Minibinder changes against the Asp23/Gls24 family protein of Marmoricola endophyticus

The target is an Asp23/Gls24 family envelope stress response protein from the bacterium Marmoricola endophyticus, and the sequence used here may be only one domain of it. The binder is a 93-residue helical minibinder. Every structure, ranking and statement about binding on this page comes from calculation, not from experiment.

Target sequence: MAFRVHGVKETGPSYCRHVEGEALRRAVDAAMVPMVASLGGAGVLDAHWLPDRAGEPVVWLRVRTEIQRVELQAQAWLLPQVQVLLTRLSVPYAVIARLRLEVTSVEAEDDLLNG

The site combines several surfaces. One helical stretch carries H18, G21, E22, R25 and D29, so a positive and a negative charge lie close together. Strands contribute D46, H48, W49, L50, P51, W60 and R62, a mix of aromatic, greasy and charged groups, with V103 and T104 nearby. Further helical residues include R69, the acidic pair E109 and D110, and then L112, L113 and N114. R53 and G115 sit in loops.

Starting binder sequence: MSGREKREKLKEIFRRNPEGLERAMRLIDRLEAEGGEEFDELVERLIESVAAEVKDPEEKKLLAKIRTHPYFEHPDRAGFLLVRLAEEAAAEQ

This is the structural model for those sequences.
């Protein structure tokens, strides 16, 4: 599926669909560092970008405990804060508007491994 | 073996198979750039990238456990874990 922002492809530097996907990925990757720094007070240890089952963008935030995960997942301010950070890095509005946020924990990862 | 020890073991499995790790990293890069994968498909493909080189029965059991997620309310957590472990293994090489 073609990713369209503003409906017109530029002809100058010969961009293609793959190049647009790489530019988006670079912008989101660049946002992960300041996102972790901004959210460290809430317990965030790590952040990552991963699409969901429909291919829509999901930002994953990682905390240490399940108690922290539940508390953070419930915070109404969290998604807007993530969206602001992505906006600052020129992530297209159409992507940001569809963005979902997921929180996981080291404890949950351990539970998956231990069974 | 603790969950932390199992995570380090998984990273070692990736590092022992550099060709498989390279394939996993290309899959992760494509997924992050384009999307389109479901959780179960992501987990299966990441495991397949290294599984042919794994002969230890205990390591095979660990990989098989990851493929069988017990909690559907969090279907993407195993995929996220594997993506992160593959990236860490690649960075540590």
């Amino acid at each position: 599926m073609a990713f369209r922002v503003h409906g017109v492809k530029e002809t100058g530097p010969s961009y293609c669909r793959h190049v647009e996907g790489e530019a988006l990925r670079r912008a989101v990757d660049a946002a992960m560092v300041p996102m972790v720094a901004s959210l460290g007070g809430a317990g965030v240890l790590d952040a990552h970008w991963l699409p969901d089952r429909a291919g829509e963008p999901v930002v994953w935030l990682r905390v240490r405990t399940e108690i922290q995960r539940v508390e953070l997942q419930a915070q109404a301010w969290l998604l807007p804060q993530v969206q602001v950070l992505l906006t600052r890095l020129s992530v297209p509005y159409a992507v940001i508007a569809r963005l979902r946020l997921e929180v996981t924990s080291v404890e949950a990862e351990d539970d998956l491994l231990n069974g | 073996m603790s969950g932390r020890e199992k995570r380090e073991k998984l990273k070692e499995i990736f590092r022992r198979n550099p060709e498989g790790l390279e394939r996993a990293m290309r899959l992760i890069d494509r997924l992050e750039a384009e999307g389109g994968e479901e959780f179960d498909e992501l987990v299966e493909r990441l495991i397949e990238s290294v599984a042919a080189e794994v002969k230890d029965p205990e390591e095979k059991k660990l990989l098989a456990k990851i493929r069988t997620h017990p909690y559907f309310e969090h279907p993407d957590r195993a995929g996220f874990l594997l993506v992160r472990l593959a990236e860490e293994a690649a960075a540590e090489q």

The starting binder has no pose predicted with confidence, so its contacts can't be described. Each mutant below is compared with the incumbent, meaning the highest-ranked design so far. All changes are in the binder.

1. The first mutant combines L42V in helix 3 with R77N in helix 5. What L42 and R77 touch in the incumbent is unknown, because its placement is uncertain. The pair ranks lower, and the starting design remains the incumbent. The mutant has no reliable placement either, so contacts offer no explanation, and the two changes can't be separated.

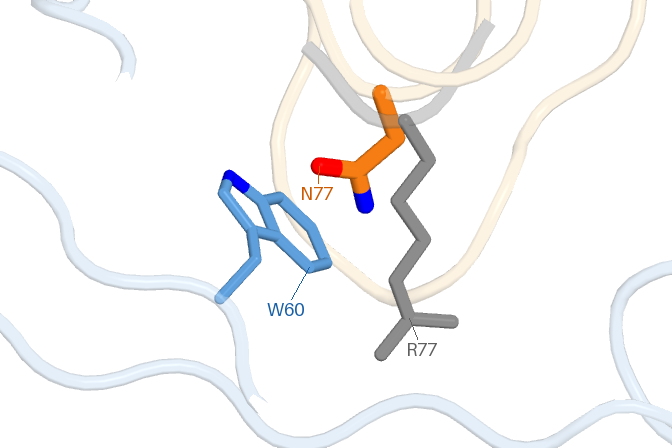
Close-up of R77N near target W60, with the old binder laid onto the new pose; the old side chain is gray, the new one orange and the target's residues blue. Each close-up shows one of several predicted models, with close polar atoms joined by dashes; the description keeps to bonds found in a majority of the models.

2. E32K swaps a negative side chain for a positive one in helix 2. The contacts of E32 are unknown, again for want of a dependable pose. The change is strongly favored by the calculation, and E32K becomes the incumbent. The complex now has a confident pose, in which K32 forms a salt bridge with target D29 and lies against target R25, W49 and L50. A likely reason is charge: lysine can pair with target D29, where glutamate would be repelled.

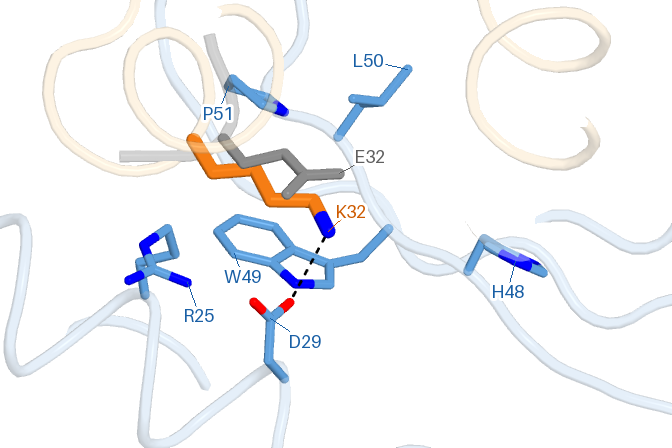
Close-up of E32K with target residues R25, D29, H48, W49, L50 and P51.

3. E34A shortens another helix 2 side chain. In the incumbent, E34 hydrogen-bonds to target H18. The mutant is inferior by the score and is not carried forward. A34 makes only slight contact with target P51, D52 and G55. Elsewhere, binder D29 loses its salt bridge with target R25, and K32 no longer rests on target L50, though F80 gains contact with target T104. The probable cost is the polar bond to H18, which alanine's side chain cannot make.

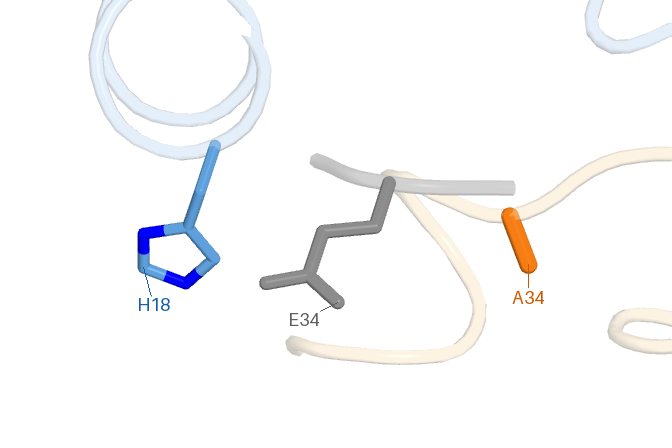
Close-up of E34A with target residue H18.

4. K32R keeps the positive charge at position 32 but changes its shape. K32 pairs with target D29 and lies against target R25, W49 and L50. The mutant ranks lower, so K32 stays. R32 still covers target R25 and W49 and adds hydrogen bonds to target H48 and to the backbone of W49, yet the salt bridge with target D29 is gone. Binder D29 also loses its salt bridge with target R25, and A33 its contact with target G21. The new hydrogen bonds apparently don't repay the lost charge pairing.

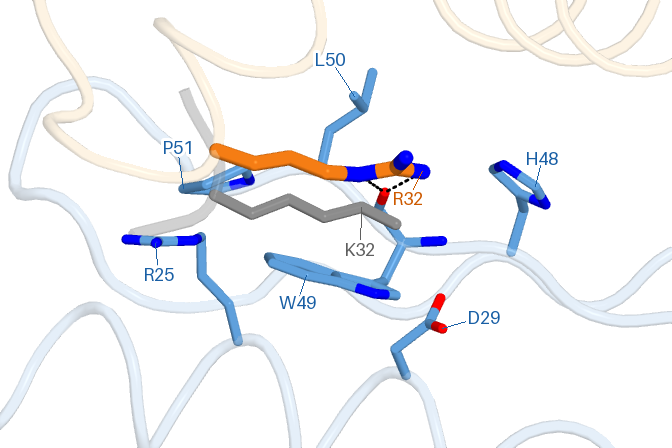
Close-up of K32R with target residues R25, D29, H48, W49, L50 and P51.

5. This mutant joins L10K in helix 1 to L31F in helix 2. L10 grazes target L113, while L31 sits against target P51. The pair is predicted to be very harmful, and the incumbent is unchanged. No trustworthy pose remains, so the new contacts are unknown. A charged lysine suits a greasy neighbor like L113 poorly, but nothing here shows which change does the damage.

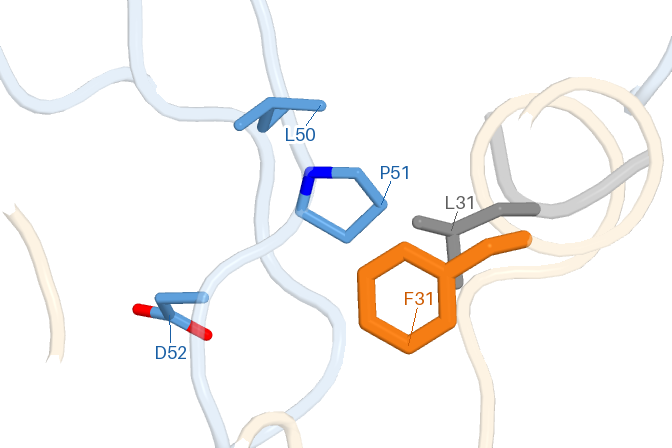
Close-up of L31F with target residues L50, P51 and D52.

6. G3D adds an acidic side chain near the start of helix 1, where G3 lightly touches target D110, L113 and N114. The mutant ranks far lower and is dropped. Its pose is no longer dependable. Repulsion between the new aspartate and target D110 is a plausible cause.

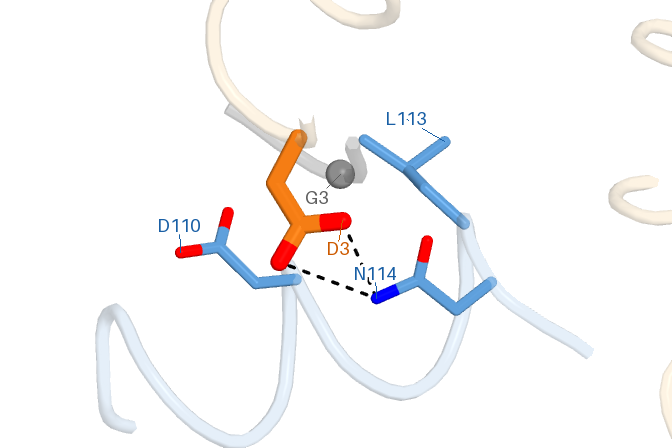
Close-up of G3D with target residues D110, L113 and N114.

7. D29N removes a negative charge from helix 2. Binder D29 forms a salt bridge with target R25 but also sits near target D29, which carries the same charge. The change is predicted to be helpful, and the design carrying E32K and D29N is the new incumbent. N29 stays against target R25 and hydrogen-bonds to it. F39 now meets target D52, D76 meets target W60 and F80 meets target T104, while K32 loses target L50 and E87 loses a hydrogen bond to target H48. Relief from the repulsion at target D29 may explain the gain.

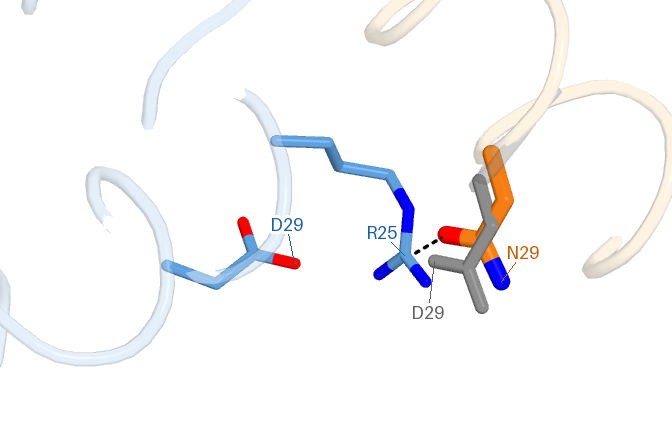
Close-up of D29N with target residues R25 and D29.

8. K32R returns, now beside N29. K32 lies against target R25 and W49 and pairs with target D29. The mutant is disfavored by the calculation, and lysine is kept. R32 holds its contact with target R25 and W49 and hydrogen-bonds to the W49 backbone, but the salt bridge with target D29 is lost once more. N29 also drops its hydrogen bond to target R25, and A33 its contact with target E22. As before, the missing charge pair is the likeliest cause.

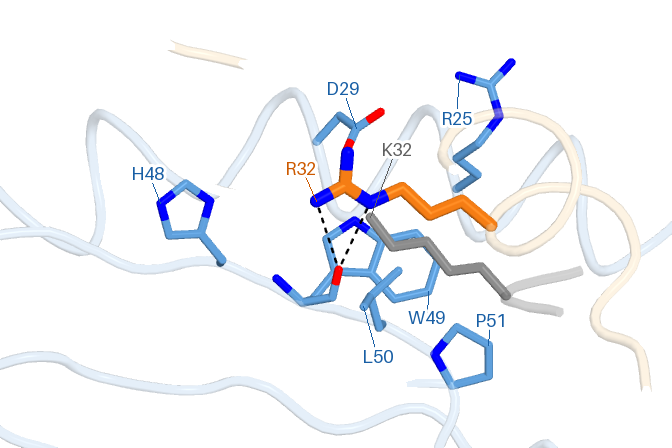
Close-up of K32R with target residues R25, D29, H48, W49, L50 and P51.

9. E34D and D76E trade one acidic residue for the other, in helix 2 and helix 5. E34 hydrogen-bonds to target H18, and D76 rests against target W60. Together the changes are predicted to be harmless, with a ranking about level, and the incumbent is retained. D34 keeps the bond to H18, while E76 has only a light touch on W60. Preserving the negative charge at both positions may be why so little changes.

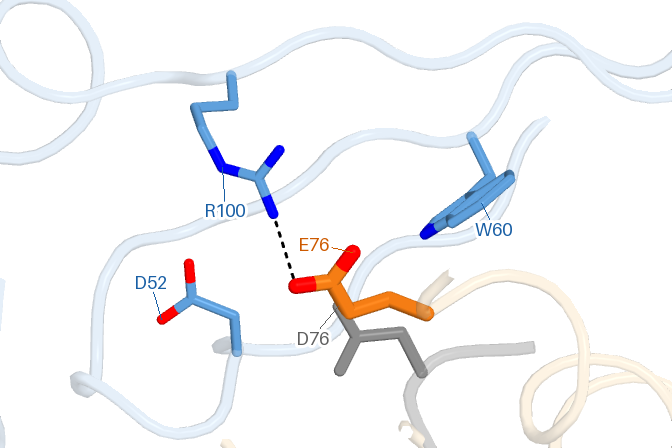
Close-up of D76E with target residues D52, W60 and R100.

10. L10N is combined with K32R. L10 brushes target L113, and K32 lies against target R25 and W49 while pairing with target D29. The mutant is far inferior by the score and is not adopted. It has no confident placement, so its contacts can't be read. K32R alone ranks lower on this same incumbent, but the share due to polar asparagine at position 10 remains unknown.

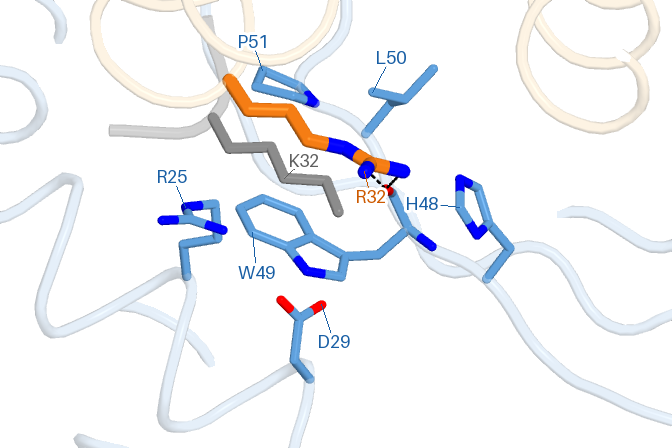
Close-up of K32R with target residues R25, D29, H48, W49, L50 and P51.

11. N29L and K32A together strip polarity from helix 2. N29 hydrogen-bonds to target R25, and K32 pairs with target D29 and covers target R25 and W49. The pair is strongly disfavored, and the incumbent holds. The pose is again uncertain. Neither leucine nor alanine can replace those polar side-chain contacts, which is a reasonable explanation, although the two losses can't be weighed separately here.

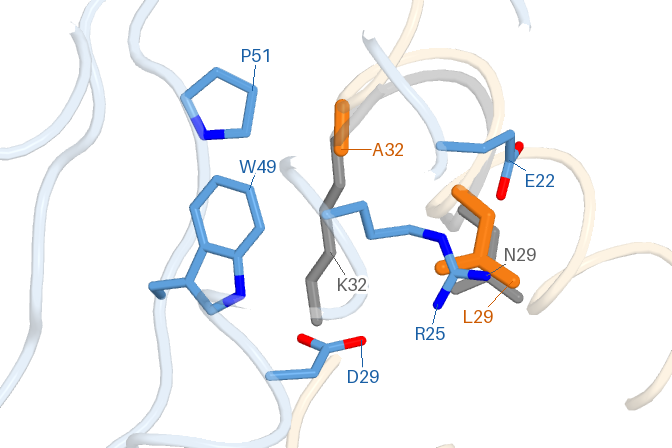
Close-up of N29L and K32A, with the mutant laid onto the earlier design's pose, and target residues E22, R25, D29, W49 and P51.

12. L10S tests a small polar residue alone at position 10, where L10 only skims target L113. The mutant ranks far lower, so L10 remains. S10 has the same light contact. K6 gains target N114, K32 gains L50 and K65 gains G115, while N29 loses its hydrogen bond to target R25, F39 loses D52 and F80 loses T104. The unchanged contact at position 10 doesn't account for so large a drop; loss of leucine's greasy bulk is only a possible cause.

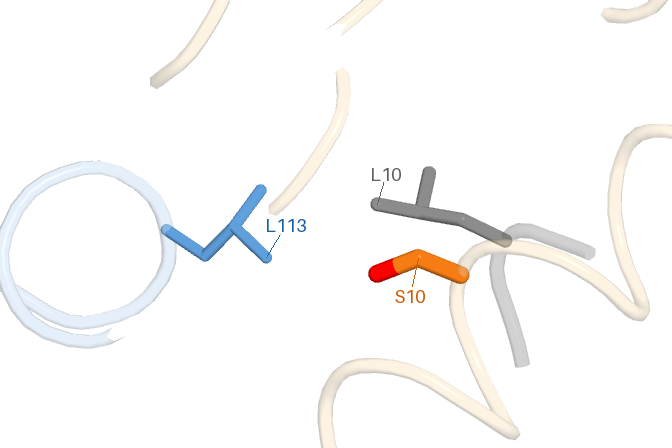
Close-up of L10S with target residue L113.

13. K32A isolates the loss of the lysine side chain, which pairs with target D29 and lies against target R25 and W49. The calculation finds it very harmful, and the incumbent is kept. A32 still meets target R25 but loses W49 and the salt bridge. E87 gains a salt bridge with target R25, while N29 no longer rests on that arginine and R77 comes near the like-charged target R69. Alanine has neither the charge nor the length to replace lysine, which probably explains the fall.

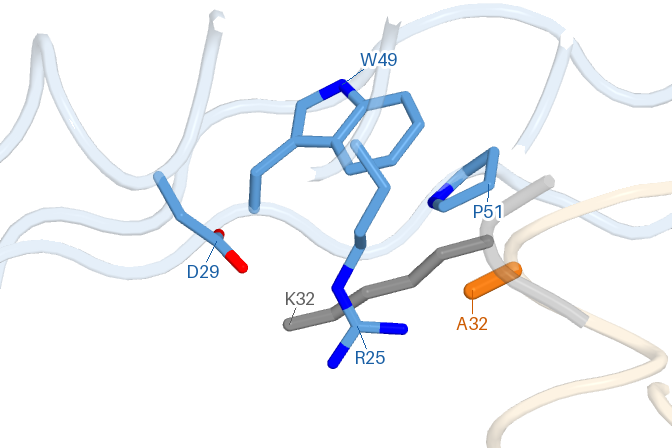
Close-up of K32A with target residues R25, D29, W49 and P51.

14. K6L exchanges a charged side chain for a greasy one in helix 1. K6 lies against target L113 and hydrogen-bonds to its backbone. The mutant ranks about the same and does not replace the incumbent. L6 keeps the contact with L113 but not the hydrogen bond. H69 now bonds to the L113 backbone and, like Y71, rests on that leucine, while F39 loses target D52 and R77 loses W60. Greasy contact with L113, helped by H69, may offset the lost bond.

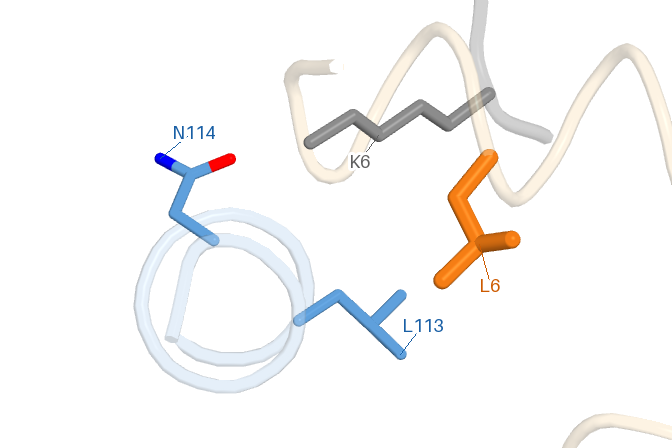
Close-up of K6L with target residues L113 and N114.

15. G3P puts a compact, uncharged ring where G3 lightly meets target D110, L113 and N114. The change is predicted to be harmless, but it is not carried forward. P3 makes fuller contact with the same three residues, and K32 regains target L50. Unlike aspartate, proline brings no negative charge toward D110, which may be why it is tolerated.

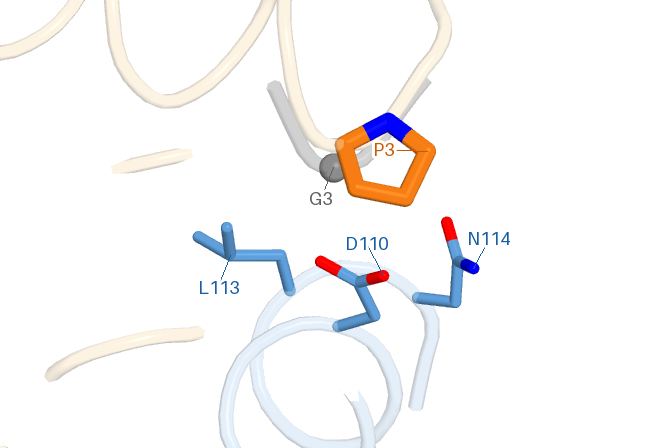
Close-up of G3P with target residues D110, L113 and N114.

16. F80Y and V83I are both in helix 5. F80 rests on target H48, W60 and T104, and V83 on target L50. The pair is inferior by the score, and the incumbent stands. Y80 and I83 keep all of those contacts. Elsewhere, N29 loses its hydrogen bond to target R25 and F39 its contact with D52. The contacts at the changed positions don't explain the result, and neither change can be singled out.

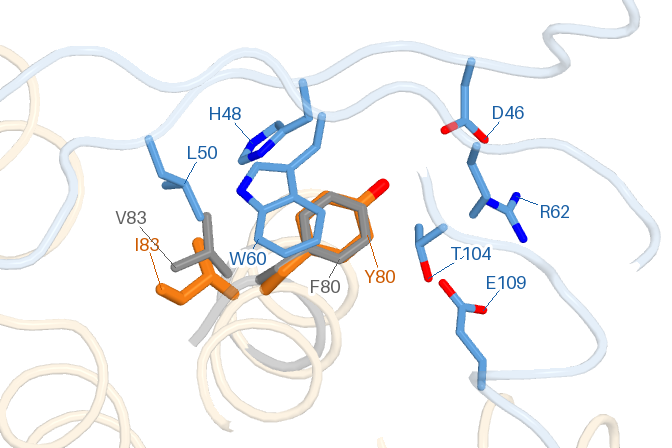
Close-up of F80Y and V83I with target residues D46, H48, L50, W60, R62, T104 and E109.

17. L10I is paired with K32S. L10 touches target L113 faintly; K32 forms the salt bridge with target D29 and lies against target R25 and W49. The mutant ranks lower and is set aside. I10 repeats the faint touch. S32 stays near target R25, and its backbone hydrogen-bonds to W49, but the salt bridge is absent. Loss of the positive charge at position 32 is a likely contributor, though the effect of isoleucine is unresolved.

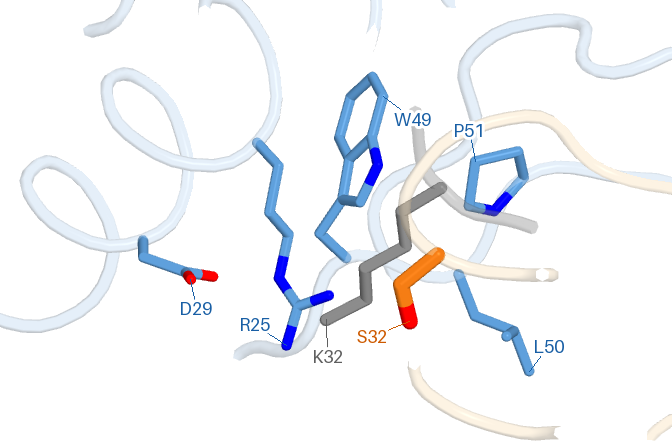
Close-up of K32S with target residues R25, D29, W49, L50 and P51.

18. F39L in helix 3 comes with Y71K in helix 4. F39 lies against target D52 and R53, and Y71 against target L112. The pair is favored by the calculation and becomes the incumbent. L39 has only a slight touch on target L50, and K71 has no steady target contact. Meanwhile E38 gains a salt bridge with target R53. That opposite-charge pairing may help, but contacts at the changed positions shrink, and the credit can't be divided between them.

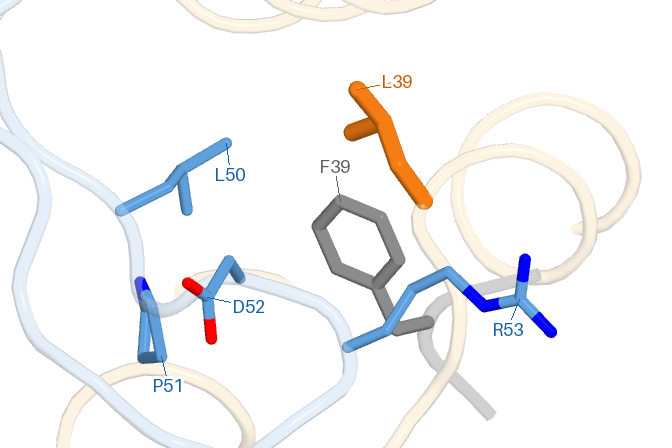
Close-up of F39L with target residues L50, P51, D52 and R53.

19. I28Y places a large aromatic residue in helix 2, where I28 has no steady contact with the target. The mutant is far inferior by the score, and the incumbent remains. Y28 reaches target L50, and H74 gains a hydrogen bond to target E102. In exchange, N29 loses its hydrogen bond to target R25, L31 its contact with P51 and E38 its salt bridge with R53. Tyrosine's extra bulk may disturb these neighbors.

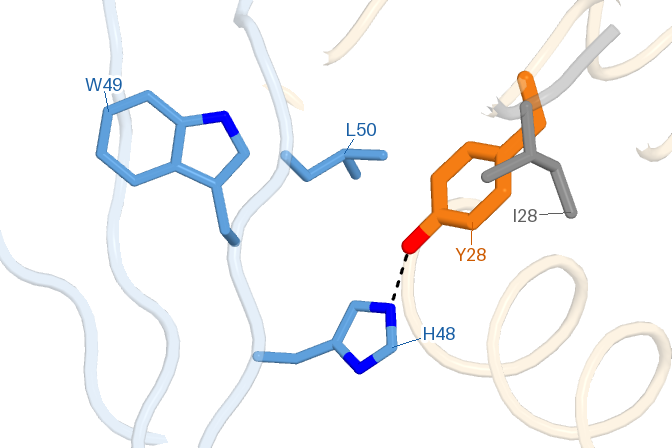
Close-up of I28Y with target residues H48, W49 and L50.

The highest-ranked design overall therefore carries E32K, D29N, F39L and Y71K, and it is predicted to be far superior to the starting binder.

Final binder sequence: MSGREKREKLKEIFRRNPEGLERAMRLINRLKAEGGEELDELVERLIESVAAEVKDPEEKKLLAKIRTHPKFEHPDRAGFLLVRLAEEAAAEQ

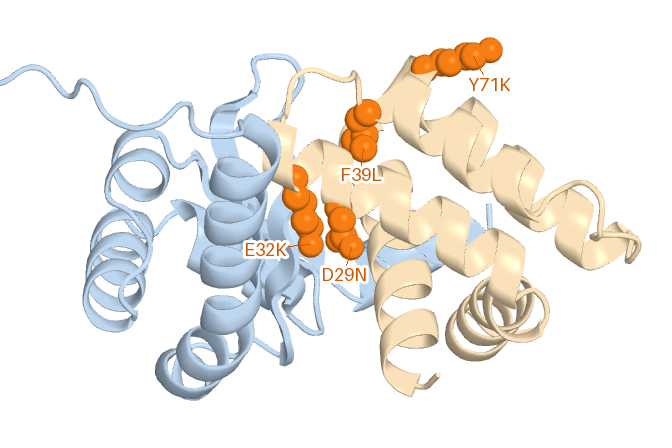
The whole final complex, with the target pale blue, the binder pale orange and the side chains that differ from the start shown as orange spheres.

What this target wants from a binder

The predictions favor a binder that matches the site's charges and keeps its greasy contacts. Position 32 is the clearest case: lysine pairs with target D29 while lying against R25 and W49. Arginine and alanine each rank lower on their own, and serine does so alongside L10I. Beside it, position 29 favors neutral, polar asparagine, which bonds to target R25 without bringing a negative charge near target D29. Position 34 favors an acidic side chain that can bond to target H18; aspartate appears tolerated there, though it was tried only with D76E.

At the other end of the site, position 6 accepts lysine or leucine against target L113. Position 3 accepts glycine or proline, but aspartate beside target D110 is best avoided. Leucine is the safest choice at position 10, since serine alone is strongly disfavored, even though the contacts don't show why.

In helix 5, F80 covers target H48 and W60, V83 meets L50, and R84 pairs with E109. Keeping F80 and V83 is prudent, although their changes were tried only together. F39L and Y71K are favored as a pair, with no separate verdict on either. Finally, bulk at position 28 looks risky: a new contact there is predicted to cost more than it brings.